# Mutating a minibinder against a Pseudomonas HIT domain-containing protein

An aspartate on a beta strand, with arginines close on either side, marks this site on a HIT domain-containing protein from Pseudomonas. Around it, loops and helices offer both hydrophobic and charged side chains.

Target sequence: MINGVWMESTDALNATMKKFGAPDTVIRDYRYWAVLLRPQQVTLGSLVLIAKEQVTAFAELSPAAFAELKAVTVDIESTLKTIFNYDKLNYLMLMMVDPDVHFHVIPRYKSPRTWADREFSDSAWPGPPQLNSSIEFQEVDNINLRDELMRCWPC

Starting binder, 64 residues: DERKKTIEVMKKQLKEIGKKVDTNSKDFKFLVRSIKELEDNPDLTPGSFFIRVSQFQRMLKRLQ

Co-folded model of the target and the binder:
């Protein structure tokens, strides 16, 4: 129990969500999707968009999951645009290691951005994002980034 | 039920922290919204409920 409230086990989360640090990394919980802060930030504002359904192929998602995805992507794009003013957004569905349906959501920047009094660049622009590369963040930076996204996320 | 008890504890915590912080802040508004969303969505899965309560508690801790 945390602060006198009951907390359930994390066993209800799929393996991909746990690998990307849920529940701590979760920015927004939906019926069929979860949006997580990507623990290793490829570019500023990198997310993981994870389907909750226990399927391993994109076409196996239910029609309801696809219908909700429209609203989820609108929320992602408006929030990331407002906070970071990205130039492009890359959705990468690879699923080579992690079995659940998910996207890496990687904002792309033609020129530097300032956040928390630090400057960030997308050195791979205009090439593909380098998923093996990450911004040097301390745990507190990830917490602050997650919390800002969480506070600014639409209802 | 246990969910209703949890929500009542969260409401009490919200009332207490509201005496100490700017109630117009984005942080406080997040706490208010979190409780309303739990009340409006009684059919949440156990995992979803856990996630949302965890988010509320972490934000509450940062305000204390």
């Amino acid at each position: 129990m945390i602060n006198g409230v009951w907390m359930e086990s994390t066993d209800a989360l799929n393996a991909t969500m746990k690998k990307f640090g849920a529940p701590d990394t979760v920015i927004r919980d939906y019926r069929y999707w979860a949006v997580l802060l990507r623990p290793q930030q490829v570019t500023l504002g990198s997310l993981v968009l994870i389907a909750k359904e226990q399927v391993t192929a994109f076409a196996e998602l239910s029609p309801a999951a696809f219908a909700e995805l429209k609203a989820v992507t609108v929320d992602i794009e408006s929030t990331l645009k407002t906070i970071f003013n990205y130039d492009k957004l890359n959705y990468l569905m690879l699923m080579m290691v992690d079995p659940d349906v998910h996207f890496h959501v990687i904002p792309r920047y033609k020129s530097p951005r300032t956040w928390a009094d630090r400057e960030f660049s997308d050195s791979a622009w205009p090439g593909p994002p380098q998923l093996n590369s990450s911004i040097e963040f301390q745990e507190v930076d990830n917490i602050n980034l997650r919390d800002e996204l969480m506070r600014c996320w639409p209802c | 039920d246990e969910r209703k008890k949890t929500i009542e504890v969260m409401k009490k915590q919200l009332k207490e922290i509201g005496k100490k912080v700017d109630t117009n802040s984005k942080d406080f508004k997040f706490l208010v919204r979190s409780i309303k969303e739990l009340e409006d969505n009684p059919d949440l899965t156990p995992g979803s409920f856990f996630i949302r309560v965890s988010q509320f508690q972490r934000m509450l801790k940062r305000l204390q």

All structures and outcomes here are computed rather than measured, with each effect judged by comparing predicted interfaces.

The starting binder relies mainly on helix 3. Its Ser48 and Arg52 engage that aspartate, target Asp29, while its Phe50 rests on target Pro23 and its Ile51 on target Leu13 and Val26. Farther along, binder Arg62 pairs with target Asp147. Each step mutates the reference, meaning the best design so far, and is compared with it.

## Step 1: arginine 52 to serine, arginine 62 to alanine

Mutating arginine 52 to serine and arginine 62 to alanine greatly reduces predicted binding. In the reference, these helix 3 residues form salt bridges with target Asp29 and Asp147, respectively. Short, neutral side chains cannot replace those bridges, which may explain the loss, but the variant cannot be placed reliably enough to read its contacts.

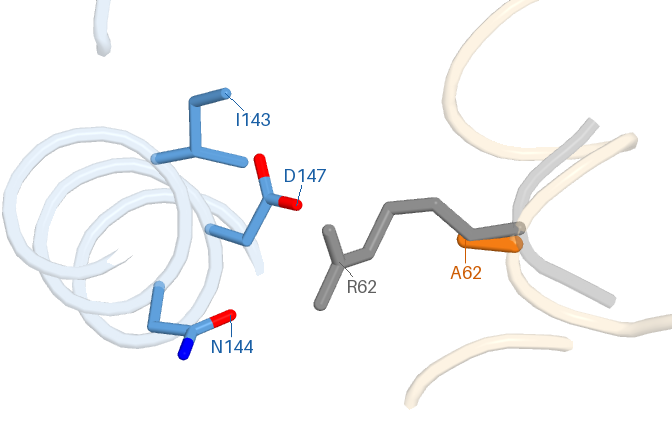
Arginine 62 to alanine, overlaid on the reference pose, with the old side chain gray, the new one orange and target Ile143, Asn144 and Asp147 blue. Throughout, dashed lines are the polar contacts of just the one model drawn; the text goes by what most predictions agree on, which may be fewer bonds.

## Step 2: glutamate 2 to leucine

With glutamate 2 to leucine, in helix 1, predicted binding is essentially unchanged. The glutamate has no lasting partner, whereas the leucine leans on target Val5, and binder Val53 now meets target Trp6. This added hydrophobic contact brings no clear benefit, so the starting design remains the reference.

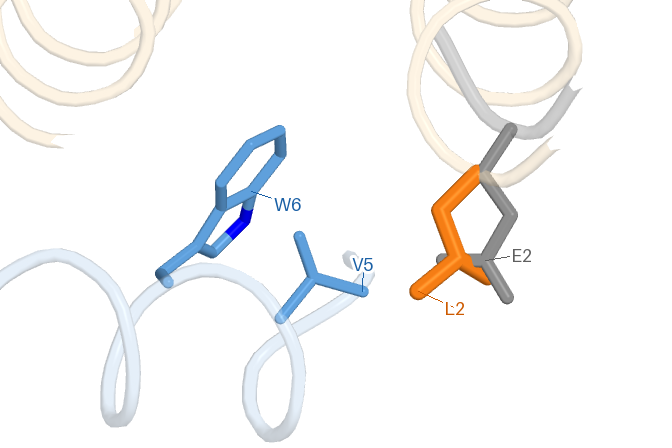
Glutamate 2 to leucine, beside target Val5 and Trp6.

## Step 3: glutamate 2 to lysine, phenylalanine 50 to tyrosine

Together, glutamate 2 to lysine and phenylalanine 50 to tyrosine are expected to enhance affinity. The lysine lies against target Trp6. The tyrosine keeps the phenylalanine's contact with target Pro23 and also covers the target loop from Met7 to Thr10.

More of helix 1 joins in: binder Arg3 meets target Trp6 and forms a salt bridge with target Glu8, while binder Thr6 touches target Val5. Engaging this loop plausibly supplies the gain, though neither mutation can be credited alone. Both enter the reference.

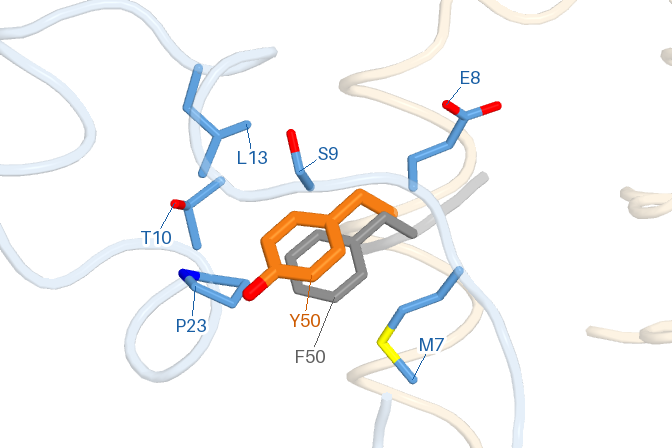
Phenylalanine 50 to tyrosine, with target Met7 through Thr10, Leu13 and Pro23.

## Step 4: lysine 2 to glycine, arginine 62 to valine

The variant carrying lysine 2 to glycine and arginine 62 to valine is inferior by the score. Glycine has no side chain to lay on target Trp6, and binder Arg3 loses that ring too. Valine only grazes target Asp147, giving up the arginine's salt bridge there and its hydrogen bond to target Asn144. Either mutation could be responsible, and neither is kept.

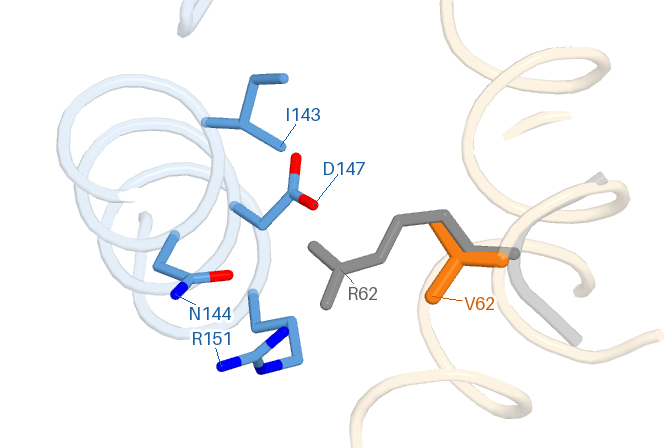
Arginine 62 to valine, near target Asn144, Asp147 and Arg151.

## Step 5: arginine 52 to isoleucine

On its own, arginine 52 to isoleucine reduces predicted binding. The arginine engages both the charge and the backbone of target Asp29, while the isoleucine finds no stable partner. The salt bridge from binder Glu37 to target Arg28 also disappears. The likely cost is losing polar contacts with nothing in return, and the reference stands.

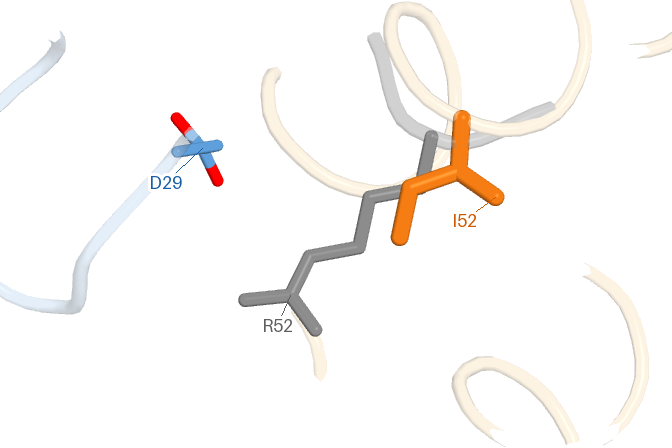
Arginine 52 to isoleucine, beside target Asp29.

## Step 6: tyrosine 50 to serine

Changing tyrosine 50 to serine leaves predicted binding about the same. The serine loses target Ser9, Thr10 and Pro23 but still touches target Met7 and Glu8, adding a hydrogen bond to the latter's backbone. Binder Gln57 also reaches target Asn3. These gains may offset the missing ring. The reference keeps its tyrosine.

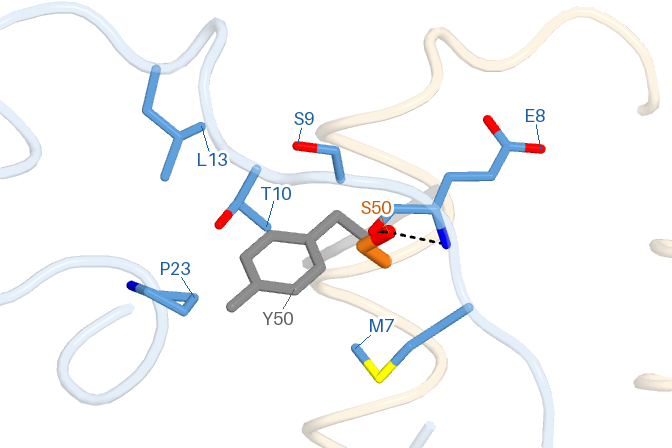
Tyrosine 50 to serine, with target Met7 through Thr10 and Pro23.

## Step 7: lysine 2 to isoleucine, arginine 62 to histidine

Lysine 2 to isoleucine, paired with arginine 62 to histidine, is expected to reduce affinity. The isoleucine still covers target Trp6, but binder Arg3 loses its salt bridge to target Glu8, and binder Thr6 its hydrogen bond to the target's Trp6 backbone. Histidine, shorter than arginine and mostly neutral, holds neither Asn144 nor Asp147 of the target. With losses in both regions, the cause cannot be separated. Both mutations are dropped.

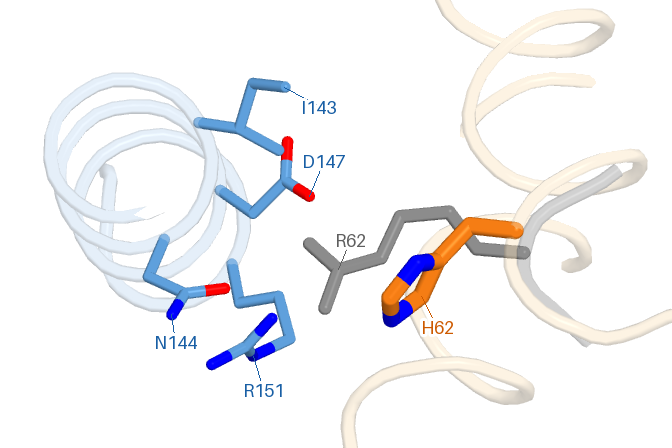
Arginine 62 to histidine, near target Asn144, Asp147 and Arg151.

## Step 8: serine 54 to tyrosine

Predicted binding is improved by serine 54 to tyrosine. From the middle of helix 3, the serine only brushes target Ile2, Met7 and Pro23. The tyrosine settles against target Ile2, Pro23 and Asp24 and hydrogen-bonds to that aspartate, whose backbone also gains a bond from binder Arg58.

The ring appears to fill unused space while delivering its hydroxyl to a polar partner. That seemingly outweighs losses such as the bond from binder Gln55 to the backbone of target Ile27. Tyr54 joins the reference.

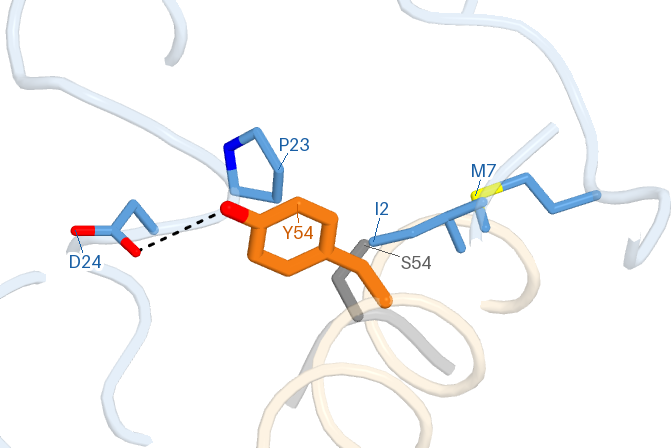
Serine 54 to tyrosine, among target Ile2, Met7, Pro23 and Asp24.

## Step 9: threonine 6 to leucine, valine 53 to tryptophan

Combining threonine 6 to leucine with valine 53 to tryptophan gives a design inferior by the score. In helix 1, leucine loses the threonine's contacts with target Val5 and the Trp6 backbone. In helix 3, the bulky tryptophan touches target Ile2 instead of Met7. Binder Arg3 and Pro46 also let go of target Glu8, suggesting a looser fit along the loop. Neither mutation is carried forward.

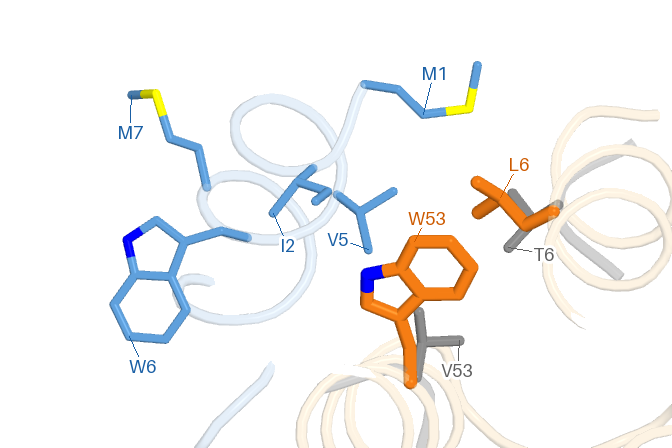
Threonine 6 to leucine and valine 53 to tryptophan, with target Ile2, Val5, Trp6 and Met7.

## Step 10: threonine 6 to isoleucine

Threonine 6 to isoleucine alone is expected to reduce affinity. Isoleucine branches like threonine and preserves contact with target Val5, but it lacks a hydroxyl, and the hydrogen bond to the backbone of target Trp6 vanishes. Binder Arg3, Pro46 and Phe49 each lose packing against the same loop. The hydroxyl probably helps hold the loop in position, and the threonine stays.

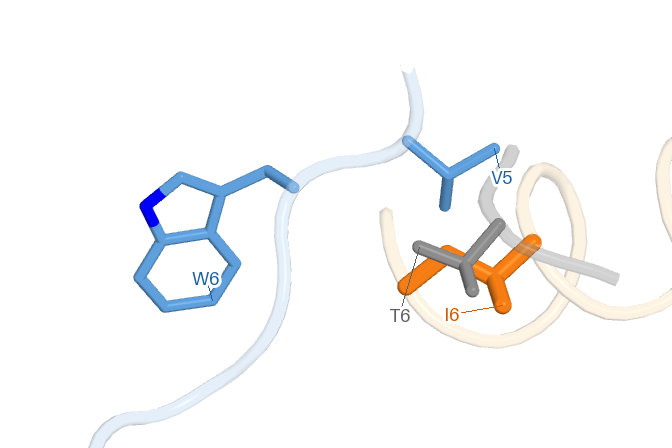
Threonine 6 to isoleucine, beside target Val5 and Trp6.

## Step 11: isoleucine 17 to alanine

After isoleucine 17 to alanine, predicted binding is effectively unchanged. Neither side chain at this helix 1 position makes a persistent contact with the target, which fits the outcome. The reference retains isoleucine.

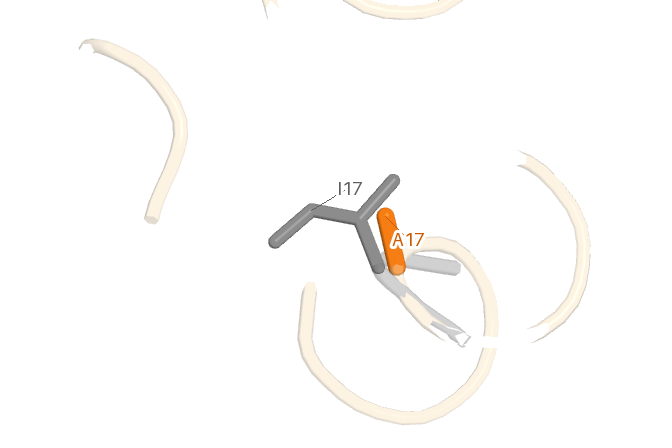
Isoleucine 17 to alanine, with no target residue near enough to show.

## Step 12: threonine 6 to isoleucine, isoleucine 51 to leucine

Predicted binding is reduced when threonine 6 to isoleucine accompanies isoleucine 51 to leucine. The binder shifts on the target: its residue 51 keeps target Val26 but trades Leu13 for Trp6 and Asp29. Binder Ile6 merely skims target Ile2, and binder Lys2 and Arg3 come away from target Trp6. Because the position 6 mutation is unfavorable alone, the leucine's own effect is uncertain. Both are discarded.

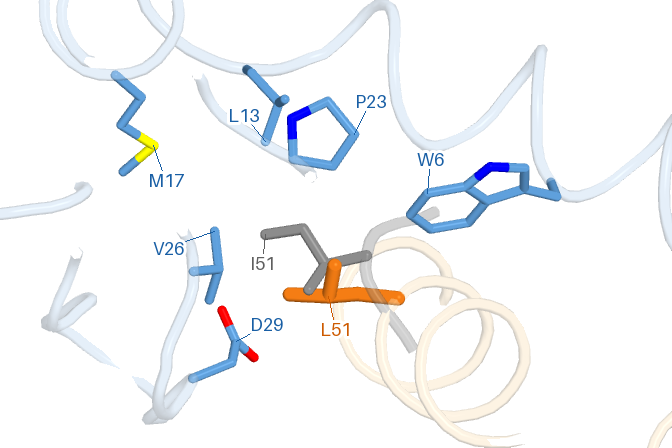
Isoleucine 51 to leucine, among target Trp6, Leu13, Val26 and Asp29.

## Step 13: threonine 45 to leucine, arginine 52 to threonine

The design with threonine 45 to leucine and arginine 52 to threonine is superior by the score. Position 45, in the loop before helix 3, goes from having no regular partner to resting on target Arg31, whose aliphatic stem can suit a leucine. Binder Thr52 gives up the arginine's bonds to target Asp29, and binder Arg33 leaves target Cys155.

Given step 5, the leucine may be compensating for the lost salt bridge, or threonine may be better tolerated than isoleucine. Neither mutation is tested alone, and both pass into the reference.

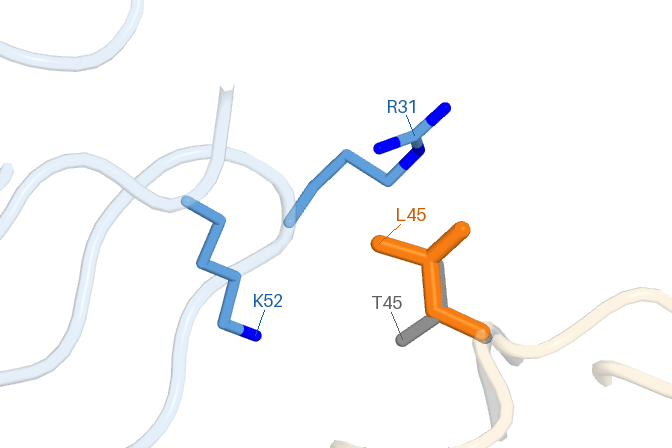
Threonine 45 to leucine, near target Arg31 and Lys52.

## Step 14: lysine 2 to leucine, serine 48 to glutamate

Introducing lysine 2 to leucine and serine 48 to glutamate reduces predicted binding. Leucine maintains the contact with target Trp6. Near the start of helix 3, glutamate exchanges the serine's hydrogen bonds to target Asp29 and Lys52 for a salt bridge with target Arg31. It also brings negative charge close to that aspartate, so repulsion and lost bonds may outweigh the new pairing. The reference stays as it is.

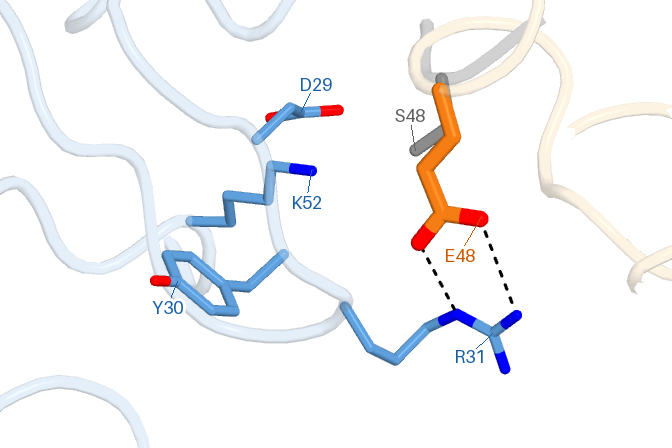
Serine 48 to glutamate, with target Asp29, Tyr30, Arg31 and Lys52.

## Step 15: serine 48 to asparagine, tyrosine 50 to isoleucine

Serine 48 to asparagine plus tyrosine 50 to isoleucine is expected to reduce affinity sharply. The asparagine bonds to target Lys52 but no longer to Asp29. The isoleucine stays on target Met7 through Thr10 while losing Leu13 and Pro23. Serine's tolerance at position 50 casts some suspicion on position 48, but these modest contact changes do not fully explain so large a drop. Neither mutation is kept.

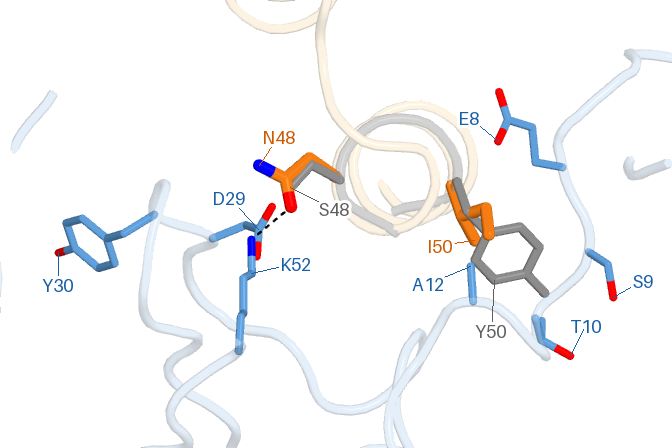
Serine 48 to asparagine and tyrosine 50 to isoleucine, with target Glu8 through Thr10, Asp29 and Lys52.

## Step 16: serine 48 to lysine, glutamine 57 to tryptophan

With serine 48 to lysine and glutamine 57 to tryptophan, the design is far inferior by the score. The lysine reaches the backbone of target Asp29, but loses the bond to target Lys52 and sits near the positive charge of target Arg28. Farther along helix 3, tryptophan retains target Val5 while giving up the glutamine's contact with target Ile2 and hydrogen bond to Asn3. Both mutations could contribute, and both are set aside.

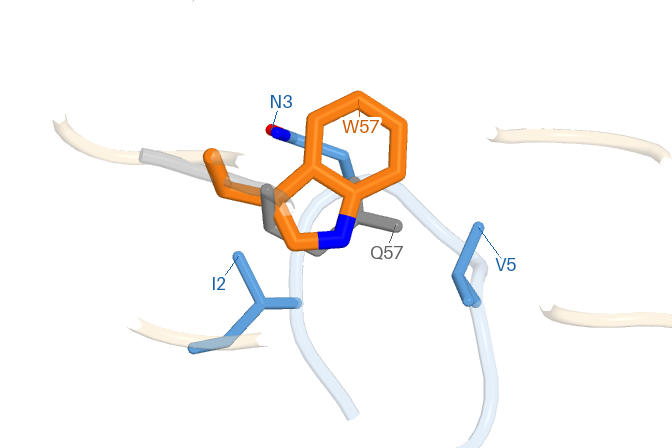
Glutamine 57 to tryptophan, beside target Ile2, Asn3 and Val5.

## The final design and what the target wants

The best design is the reference from step 13, with greatly improved predicted binding over the start. It carries glutamate 2 to lysine, threonine 45 to leucine, phenylalanine 50 to tyrosine, arginine 52 to threonine and serine 54 to tyrosine.

Final sequence: DKRKKTIEVMKKQLKEIGKKVDTNSKDFKFLVRSIKELEDNPDLLPGSFYITVYQFQRMLKRLQ

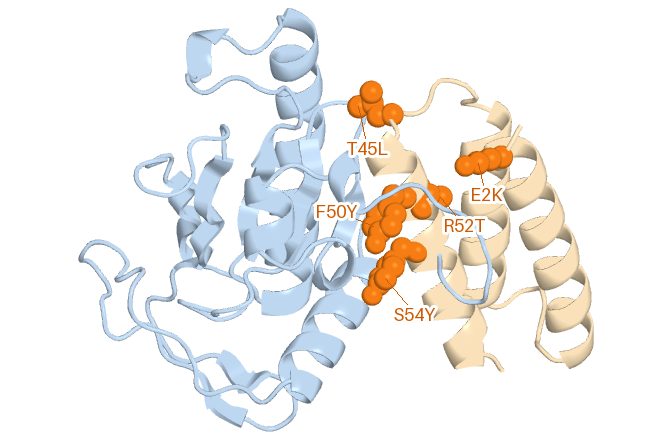
The final complex, with the target pale blue, the binder pale orange and side chains that differ from the start as orange spheres.

The predictions favor an interface carried by helix 3, with helix 1 holding the target's N-terminal loop. The clearest evidence, from single mutations, supports a tyrosine at binder position 54 to reach target Pro23 and Asp24, and a hydroxyl-bearing threonine at position 6 to bond with the loop's backbone.

Paired mutations suggest a small polar serine at binder position 48, between target Asp29 and Lys52, and a long, positive arginine at 62, facing target Asp147. The favored model also sets binder Lys2 and Arg3 on target Trp6, hydrophobic Leu45 on target Arg31, Ile51 on target Leu13 and Val26, and polar Gln57 by target Asn3. Binder position 50 accepts tyrosine or serine, and Arg52 is dispensable when threonine replaces it alongside Leu45.

The predictions disfavor purely hydrophobic residues at binder position 6 and, in the combinations tried, larger or charged residues at 48, shorter neutral ones at 62, and tryptophan at 53 or 57.